# Designing a nanobody against a DUF3489 protein

The target is a DUF3489 domain-containing protein from Roseobacteraceae, and the sequence used may be just one domain of it. Its site combines helical surfaces, a short strand and loops rich in arginine.

Target: MTEQQSQPLKTDHAKPRPSKLAGRTKSGELCKLLSRRSGATVAQLQSKLDWQPHTIRAAISRLRKAGVTIDLDRSGRSPRYRIVSHGADQ

Starting nanobody: EVQLVESGGGTVQPGGSLRLSCEVSGTFVIRVLVGWDRQAPGKQRELVATIIGKNGILYADSVKGRFAISRDKDKNTVYLEMNNLKPEDTAVYYCDVIVRYPGDDDPDDSWGQGTQVTVSS

Here is the predicted structure of the unmutated complex.
């Protein structure tokens, strides 16, 4: 039920930043998507990364092996992966 | 707004060492990712080393064992120690950060202007 009408307060317009510095890596994009408060479904990850589901699961497994805590929330219609940030900086 | 101040690049001989620093400043945020990407001329941008969440650390295979990422938890500064540098490490290195402001669902990213690292004899 997210409204696009909720006015871009002043933070919303940097998102398609044309990076003169180069584009973001796919691994970085994965981490950004998993960093959303609600996380991301496999379908959302497929759409944004143009990856197959098995590639997504392998990348998530690699992150977990590197020490990243990633929850899988099955309470909704589709499972959602989310990076769990414990003890966030003040 | 998150601000990034990078330093530490330069020119060294093969086998040399450099230490990159990235100071991340701004209002209180939840830092999700902070680390370093690089891009050499004619190549795609690649992840070099990244701290993810509290304890996750990811390195590119090509730098594992030679580079070490760390952060000063009290000063919001991230370091990349680069040892045993090789000509193929020549690139512009970018500090990259992903944060989430309290109350926001979507994270935001920022990265710096980049700092040149050149490894040549």

Both chains are numbered sequentially, without an antibody numbering scheme. Every structure here is a model of the complex, and every binding outcome is a prediction drawn from such models.

At the start, the binder's CDR1 rests on target C31 and S35, and CDR2 meets target A66 and V68. The acidic CDR3 forms salt bridges with target R24, K32 and R36. Each round mutates the baseline, the best design so far. Mutations always refer to the binder.

## CDR3 and the helix beside it

Round 1. What does I30R+I98W+D105Q+D106L do to the starting design?

Prediction: binding is weaker, so the baseline stays. W98 spreads over target G28, C31 and K32, but Q105 drops the backbone hydrogen bond to target R37, and L106 trades a salt bridge with target R36 for packing. R30 remains peripheral. The pose shifts, and binder D109 loses its bridge to target R24. Removing acids probably suits this basic surface poorly.

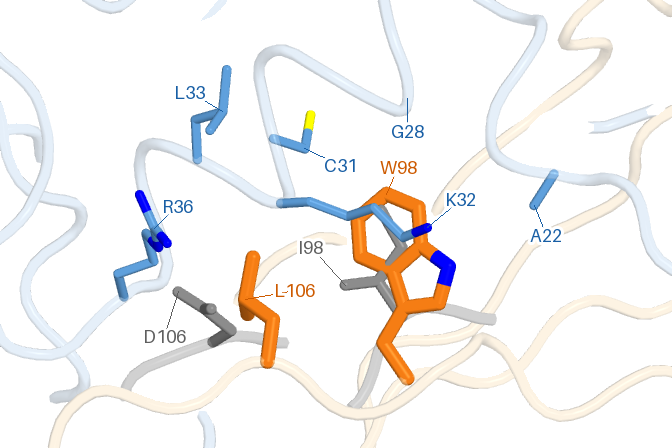
I98W and D106L near target C31, K32 and R36, with old side chains gray, new ones orange and target residues blue. Each close-up shows one of several predicted models, with close polar atoms joined by dashes; only those that persist from model to model count as bonds in the text.

Round 2. How does P107A+D108Y fare?

Prediction: binding strengthens, and this becomes the baseline. P107 lay against target K32, S35 and R36, whereas A107 keeps only S35. Y108 grazes target K32, where D108 had no steady partner. The binder repositions, bringing its V32 and I52 onto target I83 and its G56 into a backbone hydrogen bond with target G67. Removing proline may let the loop settle differently.

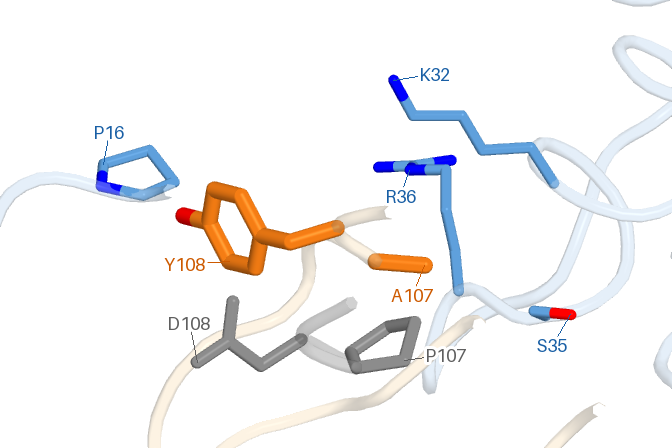
P107A and D108Y beside target K32, S35 and R36.

Round 3. What follows from V32T+K54A?

Prediction: stronger binding, and both mutations are carried forward. Threonine is about valine's size but has a hydroxyl, and T32 hydrogen-bonds to target S35 while giving up the packing on target I83. Position 54 only brushes target V84 either way, though losing a positive charge may help against a basic target.

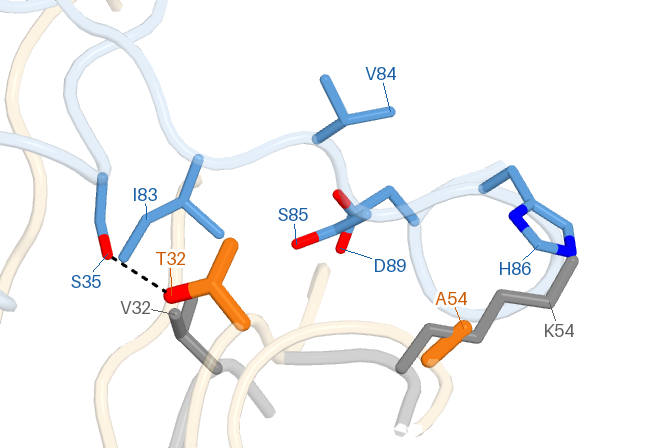
V32T and K54A near target S35, I83, V84 and H86.

Round 4. Where does D104Y+D109G take the design?

Prediction: binding is about the same, and the baseline is kept. Position 104 skims target R37 before and after. G109 gives up salt bridges to target R24 and K32, but also removes an acid from beside target E29. That relief, with new packing of binder I52 on target C31 and A107 on target K32, may offset the loss.

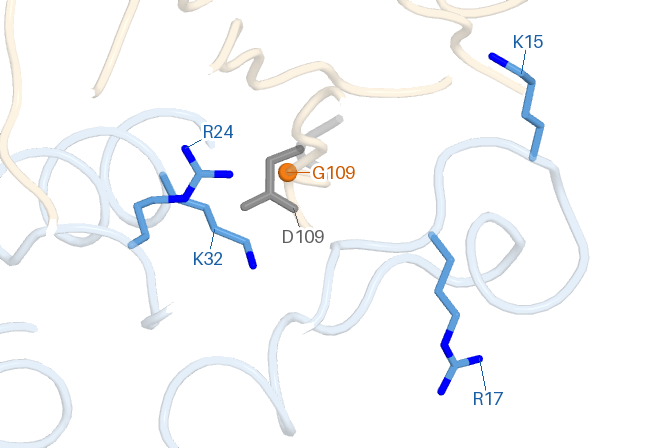
D109G near target R24 and K32.

## The strand and the loop around H86

Round 5. What happens with G53R+Y101P?

Prediction: much weaker binding, and the pair is discarded. R53 presses on target S85 where glycine hardly touched, and P101 loses tyrosine's contact with target H13. The pose moves, taking binder T32 off target S35. There may be little room for a side chain at 53.

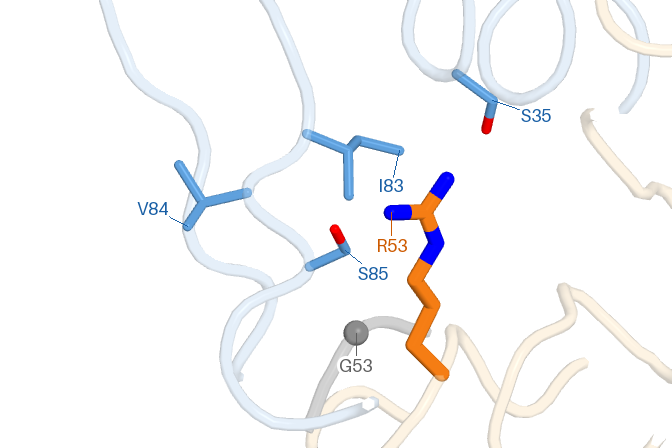
G53R beside target I83, V84 and S85.

Round 6. What about R31P+V99I+D104Y+D109G?

Prediction: binding is stronger, and all four enter the baseline. D104Y+D109G made little difference in round 4, which points to R31P, V99I or both. P31 barely reaches target H86, and position 99 still has no steady contact, so the effect is probably indirect, perhaps through loop shape. In the shifted pose, binder I30 packs on target H86 and R100 on target S35. Binder T32 regains target I83 but loses its hydrogen bond to S35.

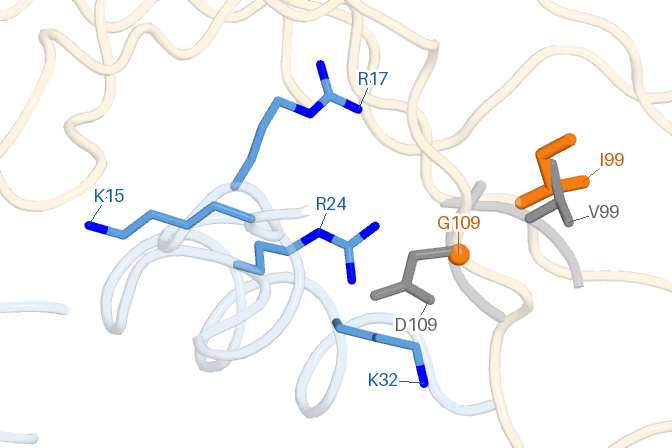
D109G and V99I, shown with target R24 and K32.

Round 7. How does the complex respond to I30S+P31N?

Prediction: binding weakens sharply, so the baseline stands. S30 only grazes target H86, which isoleucine packed against, and N31 has no lasting partner. Binder T32 and R100 also lose their contacts with target I83. A hydrophobic residue beside a rigid proline may be what holds CDR1 in place.

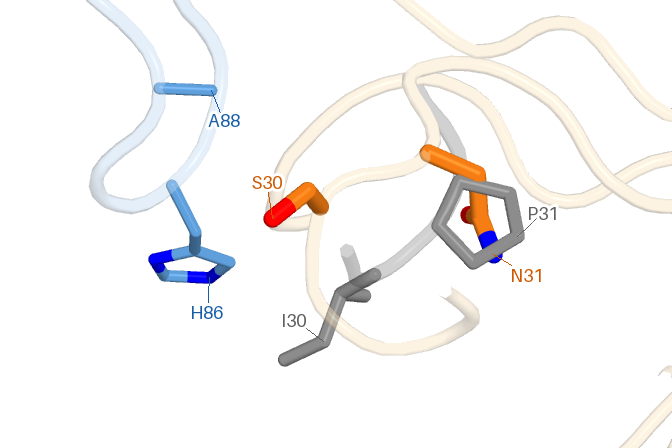
I30S and P31N near target H86 and A88, with the old binder laid onto the new pose.

## CDR2 and CDR3 across the helical surfaces

Round 8. What does L58P+A107K bring?

Prediction: far weaker binding, and it is set aside. No reliable pose emerges, so new contacts cannot be read. In the baseline, L58 leans on target R62, and the backbone of A107 hydrogen-bonds to target K32. Proline could distort CDR2, and lysine would bring positive charge to a positive patch.

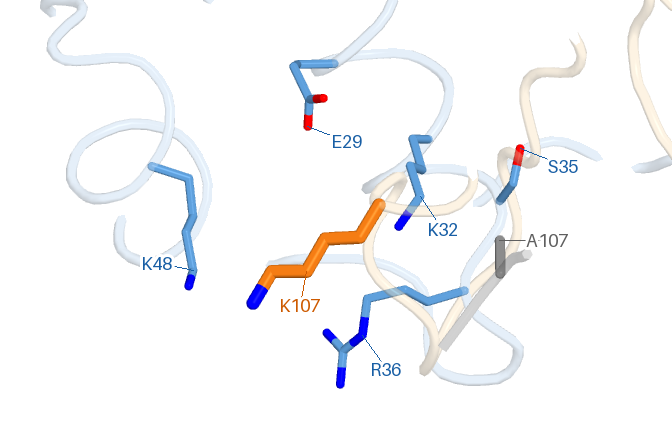
A107K near target K32, S35 and R36, with the variant laid onto the earlier design's pose.

Round 9. And L58Q+Y59E+R100K+G109Q?

Prediction: binding is much weaker, with no trustworthy pose, and nothing is kept. Baseline R100 hydrogen-bonds to the backbones of target S35 and I83, a span lysine's single amino group might not manage. Q58 replaces the leucine on target R62, while Y59 and G109 had only glancing contacts. No single cause can be isolated.

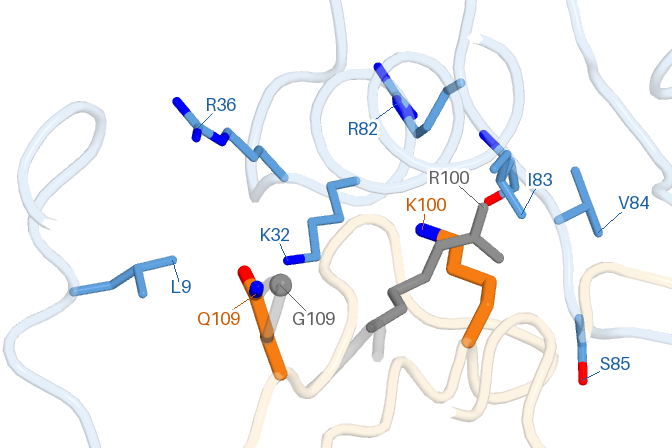
R100K and G109Q, shown with target K32, R36, R82 and I83.

Round 10. What comes of G53Y+I98T+D105E+A107V?

Prediction: a large drop in binding leaves the baseline in place. E105 preserves aspartate's bonds to target R36, R37 and S38. Y53 adds packing on target I83 through S85, and V107 on target K32. But T98 largely loses isoleucine's hold on target R24, C31 and K32, and the shifted CDR1 leaves target H86 and I83. As in round 5, bulk at 53 may displace the binder.

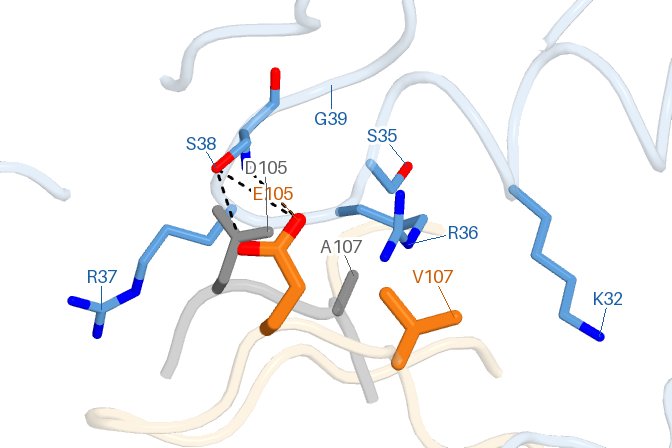
D105E and A107V beside target K32, S35, R36, R37 and S38.

Round 11. How does L33F+L58A+R100K+G109A compare?

Prediction: much weaker binding, so it is dropped. The model finds no dependable pose. F33 enlarges the residue on target C31, A58 shortens the one on target R62, and A109 adds a methyl near target R24 and K32. Like round 9, this replaces both L58 and R100, so their roles remain entangled.

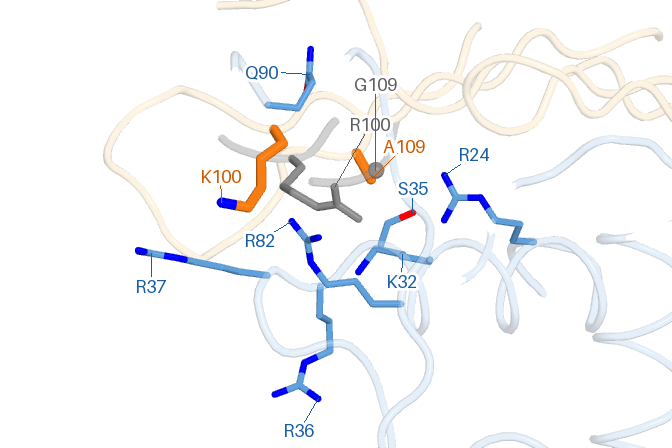
R100K and G109A with target R24, K32, S35 and R82, the variant laid onto the earlier design's pose.

## The basic patch and the rim of the site

Round 12. What is the effect of N55R+D96Q?

Prediction: binding is essentially unchanged, and so is the baseline. R55, like asparagine, only skirts target A66 and G67. Q96 forfeits a salt bridge with target R24, which suggests that this bridge is dispensable, unless R55 compensates.

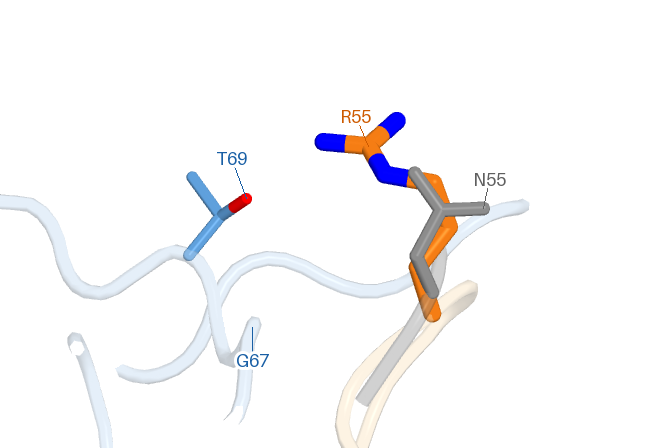
N55R near target G67 and T69.

Round 13. Where does T32K+D106S lead?

Prediction: to weaker binding, and the baseline holds. The binder's new lysine keeps contact with target S35 but not I83, and binder R100 loses its hydrogen bond to target I83. S106 cannot form the salt bridge with target R36. Round 1 also removed this acid and fared worse, so the charge probably matters.

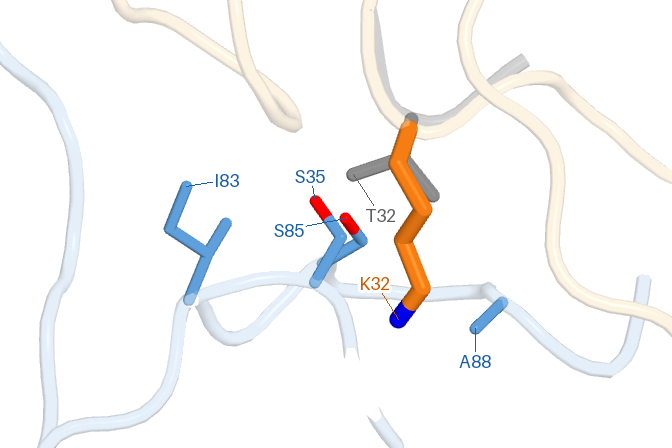
T32K near target S35 and I83, with the old binder laid onto the new pose.

Round 14. What do we get from N55W+G109E?

Prediction: binding falls steeply, and neither mutation is retained. W55 hardly touches target A66 and G67, and E109 forms no salt bridge with target K32. The pose shifts, and binder A107 loses its backbone hydrogen bond to target K32. The mutated residues' own contacts do not explain so large a loss.

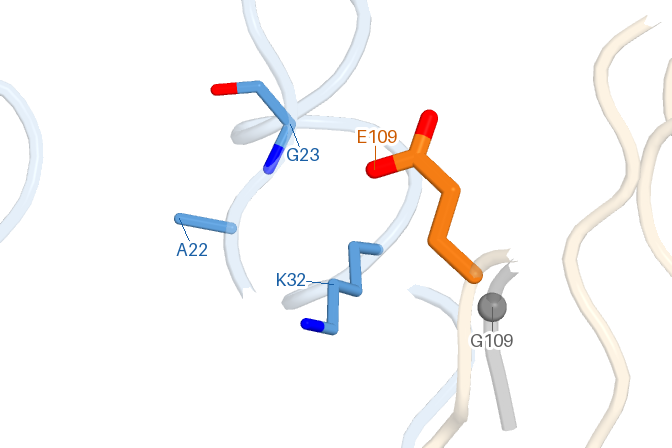
G109E near target A22, G23 and K32, with the old binder laid onto the new pose.

Round 15. What does G56S+I57V change?

Prediction: binding is far weaker, and the pair is rejected. S56 gains hydrogen bonds to the backbones of target G67 and V68, but V57 loses the backbone pairing with target A66. The binder moves, pulling its I30 off target H86 and its T32 off target S35 and I83. A local gain seems to cost the wider fit.

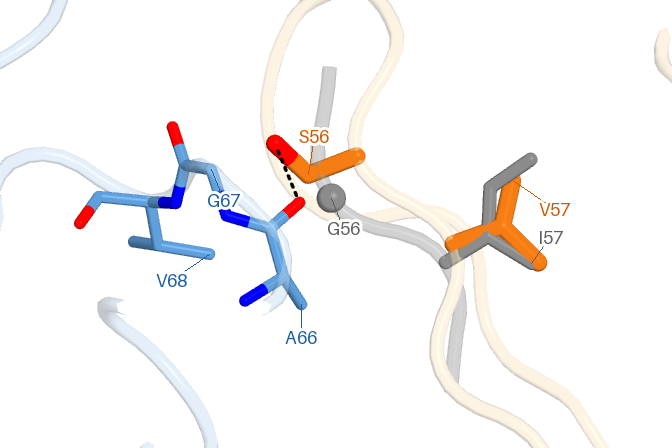
G56S and I57V beside target A66, G67 and V68.

## Contacts around S35, H86 and R62

Round 16. How does T32I+L33V+V34M+A54R turn out?

Prediction: binding stays roughly level, and the baseline remains. I32 keeps target S35 but loses I83, V33 loosens from target C31, and M34 makes no steady contact. R54 now packs on target H86, which may balance these losses. Binder R100 slides toward target R36 and R37, so its bond to target I83 may not be essential.

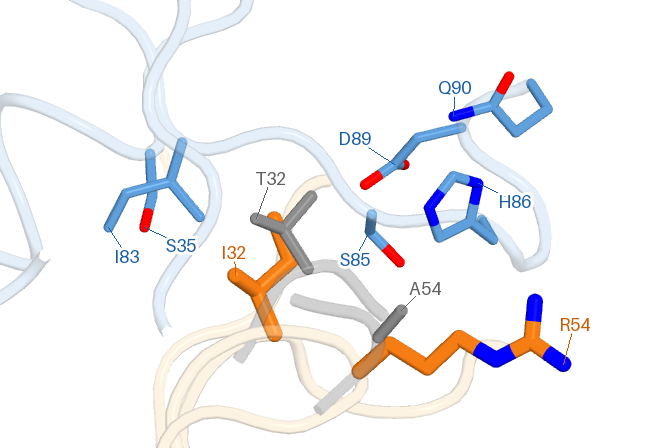
T32I and A54R near target S35, I83 and H86.

Round 17. What results from G103R+A107N?

Prediction: much weaker binding, with no change of baseline. R103 puts a positive charge near target R37 while scarcely touching it. N107 packs on target K32 and hydrogen-bonds to its backbone, but leaves target S35. Binder D105 loses its salt bridge with target R36, so either mutation may have disturbed the loop.

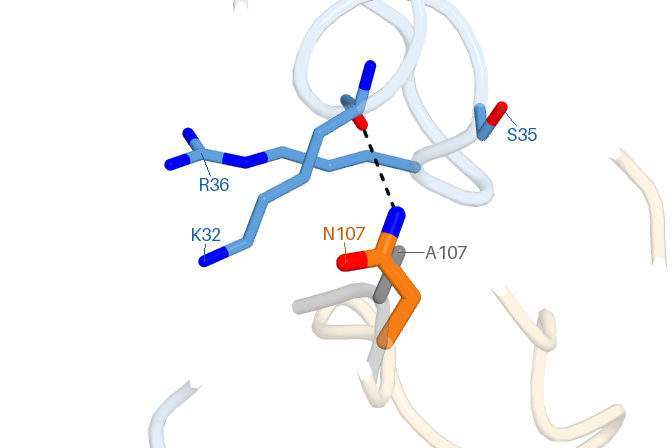
A107N near target K32, S35 and R36, with the old binder laid onto the new pose.

Round 18. What should we expect from P31R+L58I?

Prediction: binding is weaker, and the baseline is retained. I58 packs on target A66 in place of R62, and R31 only brushes target S85. In the shifted pose, binder T32 recovers its hydrogen bond to target S35 but leaves I83, and binder I30 moves from target H86 to D89. This undoes CDR1 contacts gained in round 6, consistent with proline shaping the loop.

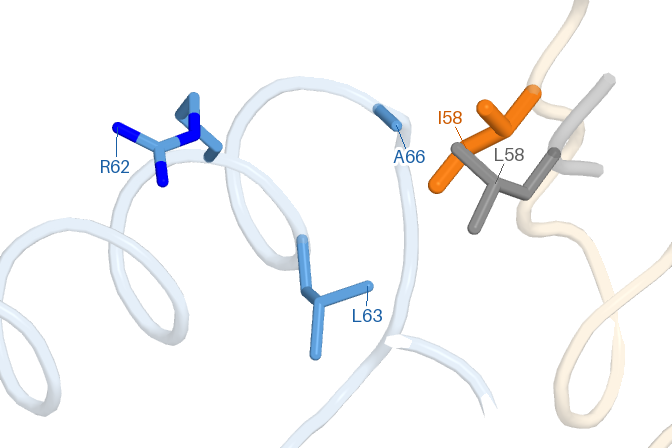
L58I beside target R62, L63 and A66.

## What the target asks of a binder

The best design is the one from round 6, carrying R31P+V32T+K54A+V99I+D104Y+P107A+D108Y+D109G. Its modelled interface is confident, and its predicted binding is far stronger than the starting design's.

Final nanobody: EVQLVESGGGTVQPGGSLRLSCEVSGTFVIPTLVGWDRQAPGKQRELVATIIGANGILYADSVKGRFAISRDKDKNTVYLEMNNLKPEDTAVYYCDVIIRYPGYDDAYGSWGQGTQVTVSS

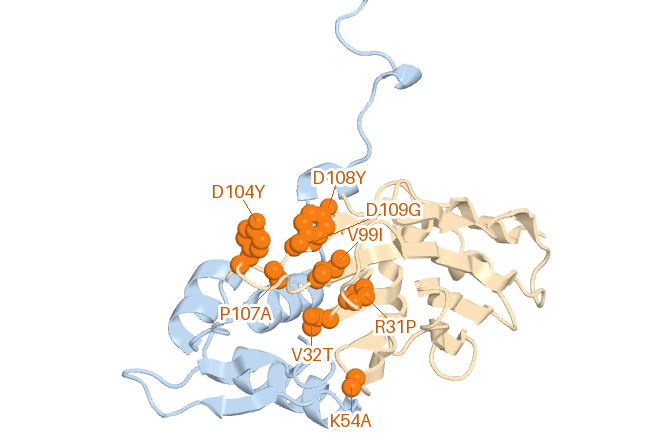
The whole final complex, with the target pale blue, the binder pale orange and side chains that differ from the start as orange spheres.

Every round changed several residues, so advice about single positions is inference. The predictions favor acids at binder 105 and 106 facing target R36, with D105 also hydrogen-bonding to target R37 and S38. The salt bridges from binder 96 and 109 appear less important. They also favor hydrophobic packing of binder I98 on target R24, C31 and K32, I52 on target V68 and I83, and L58 on target R62. Binder I57 supplies a backbone bond to target A66, and R100 lies between target S35 and I83. In CDR1, the preferred arrangement has I30 on target H86, proline at 31 and a compact residue at 32 against target S35.

The predictions disfavor bulk at binder 53, side chains larger than alanine at 107, replacing L58, removing the acid at 106, and disturbing the G56 and I57 segment. Added local contacts tend not to pay when they pull the other loops off the target.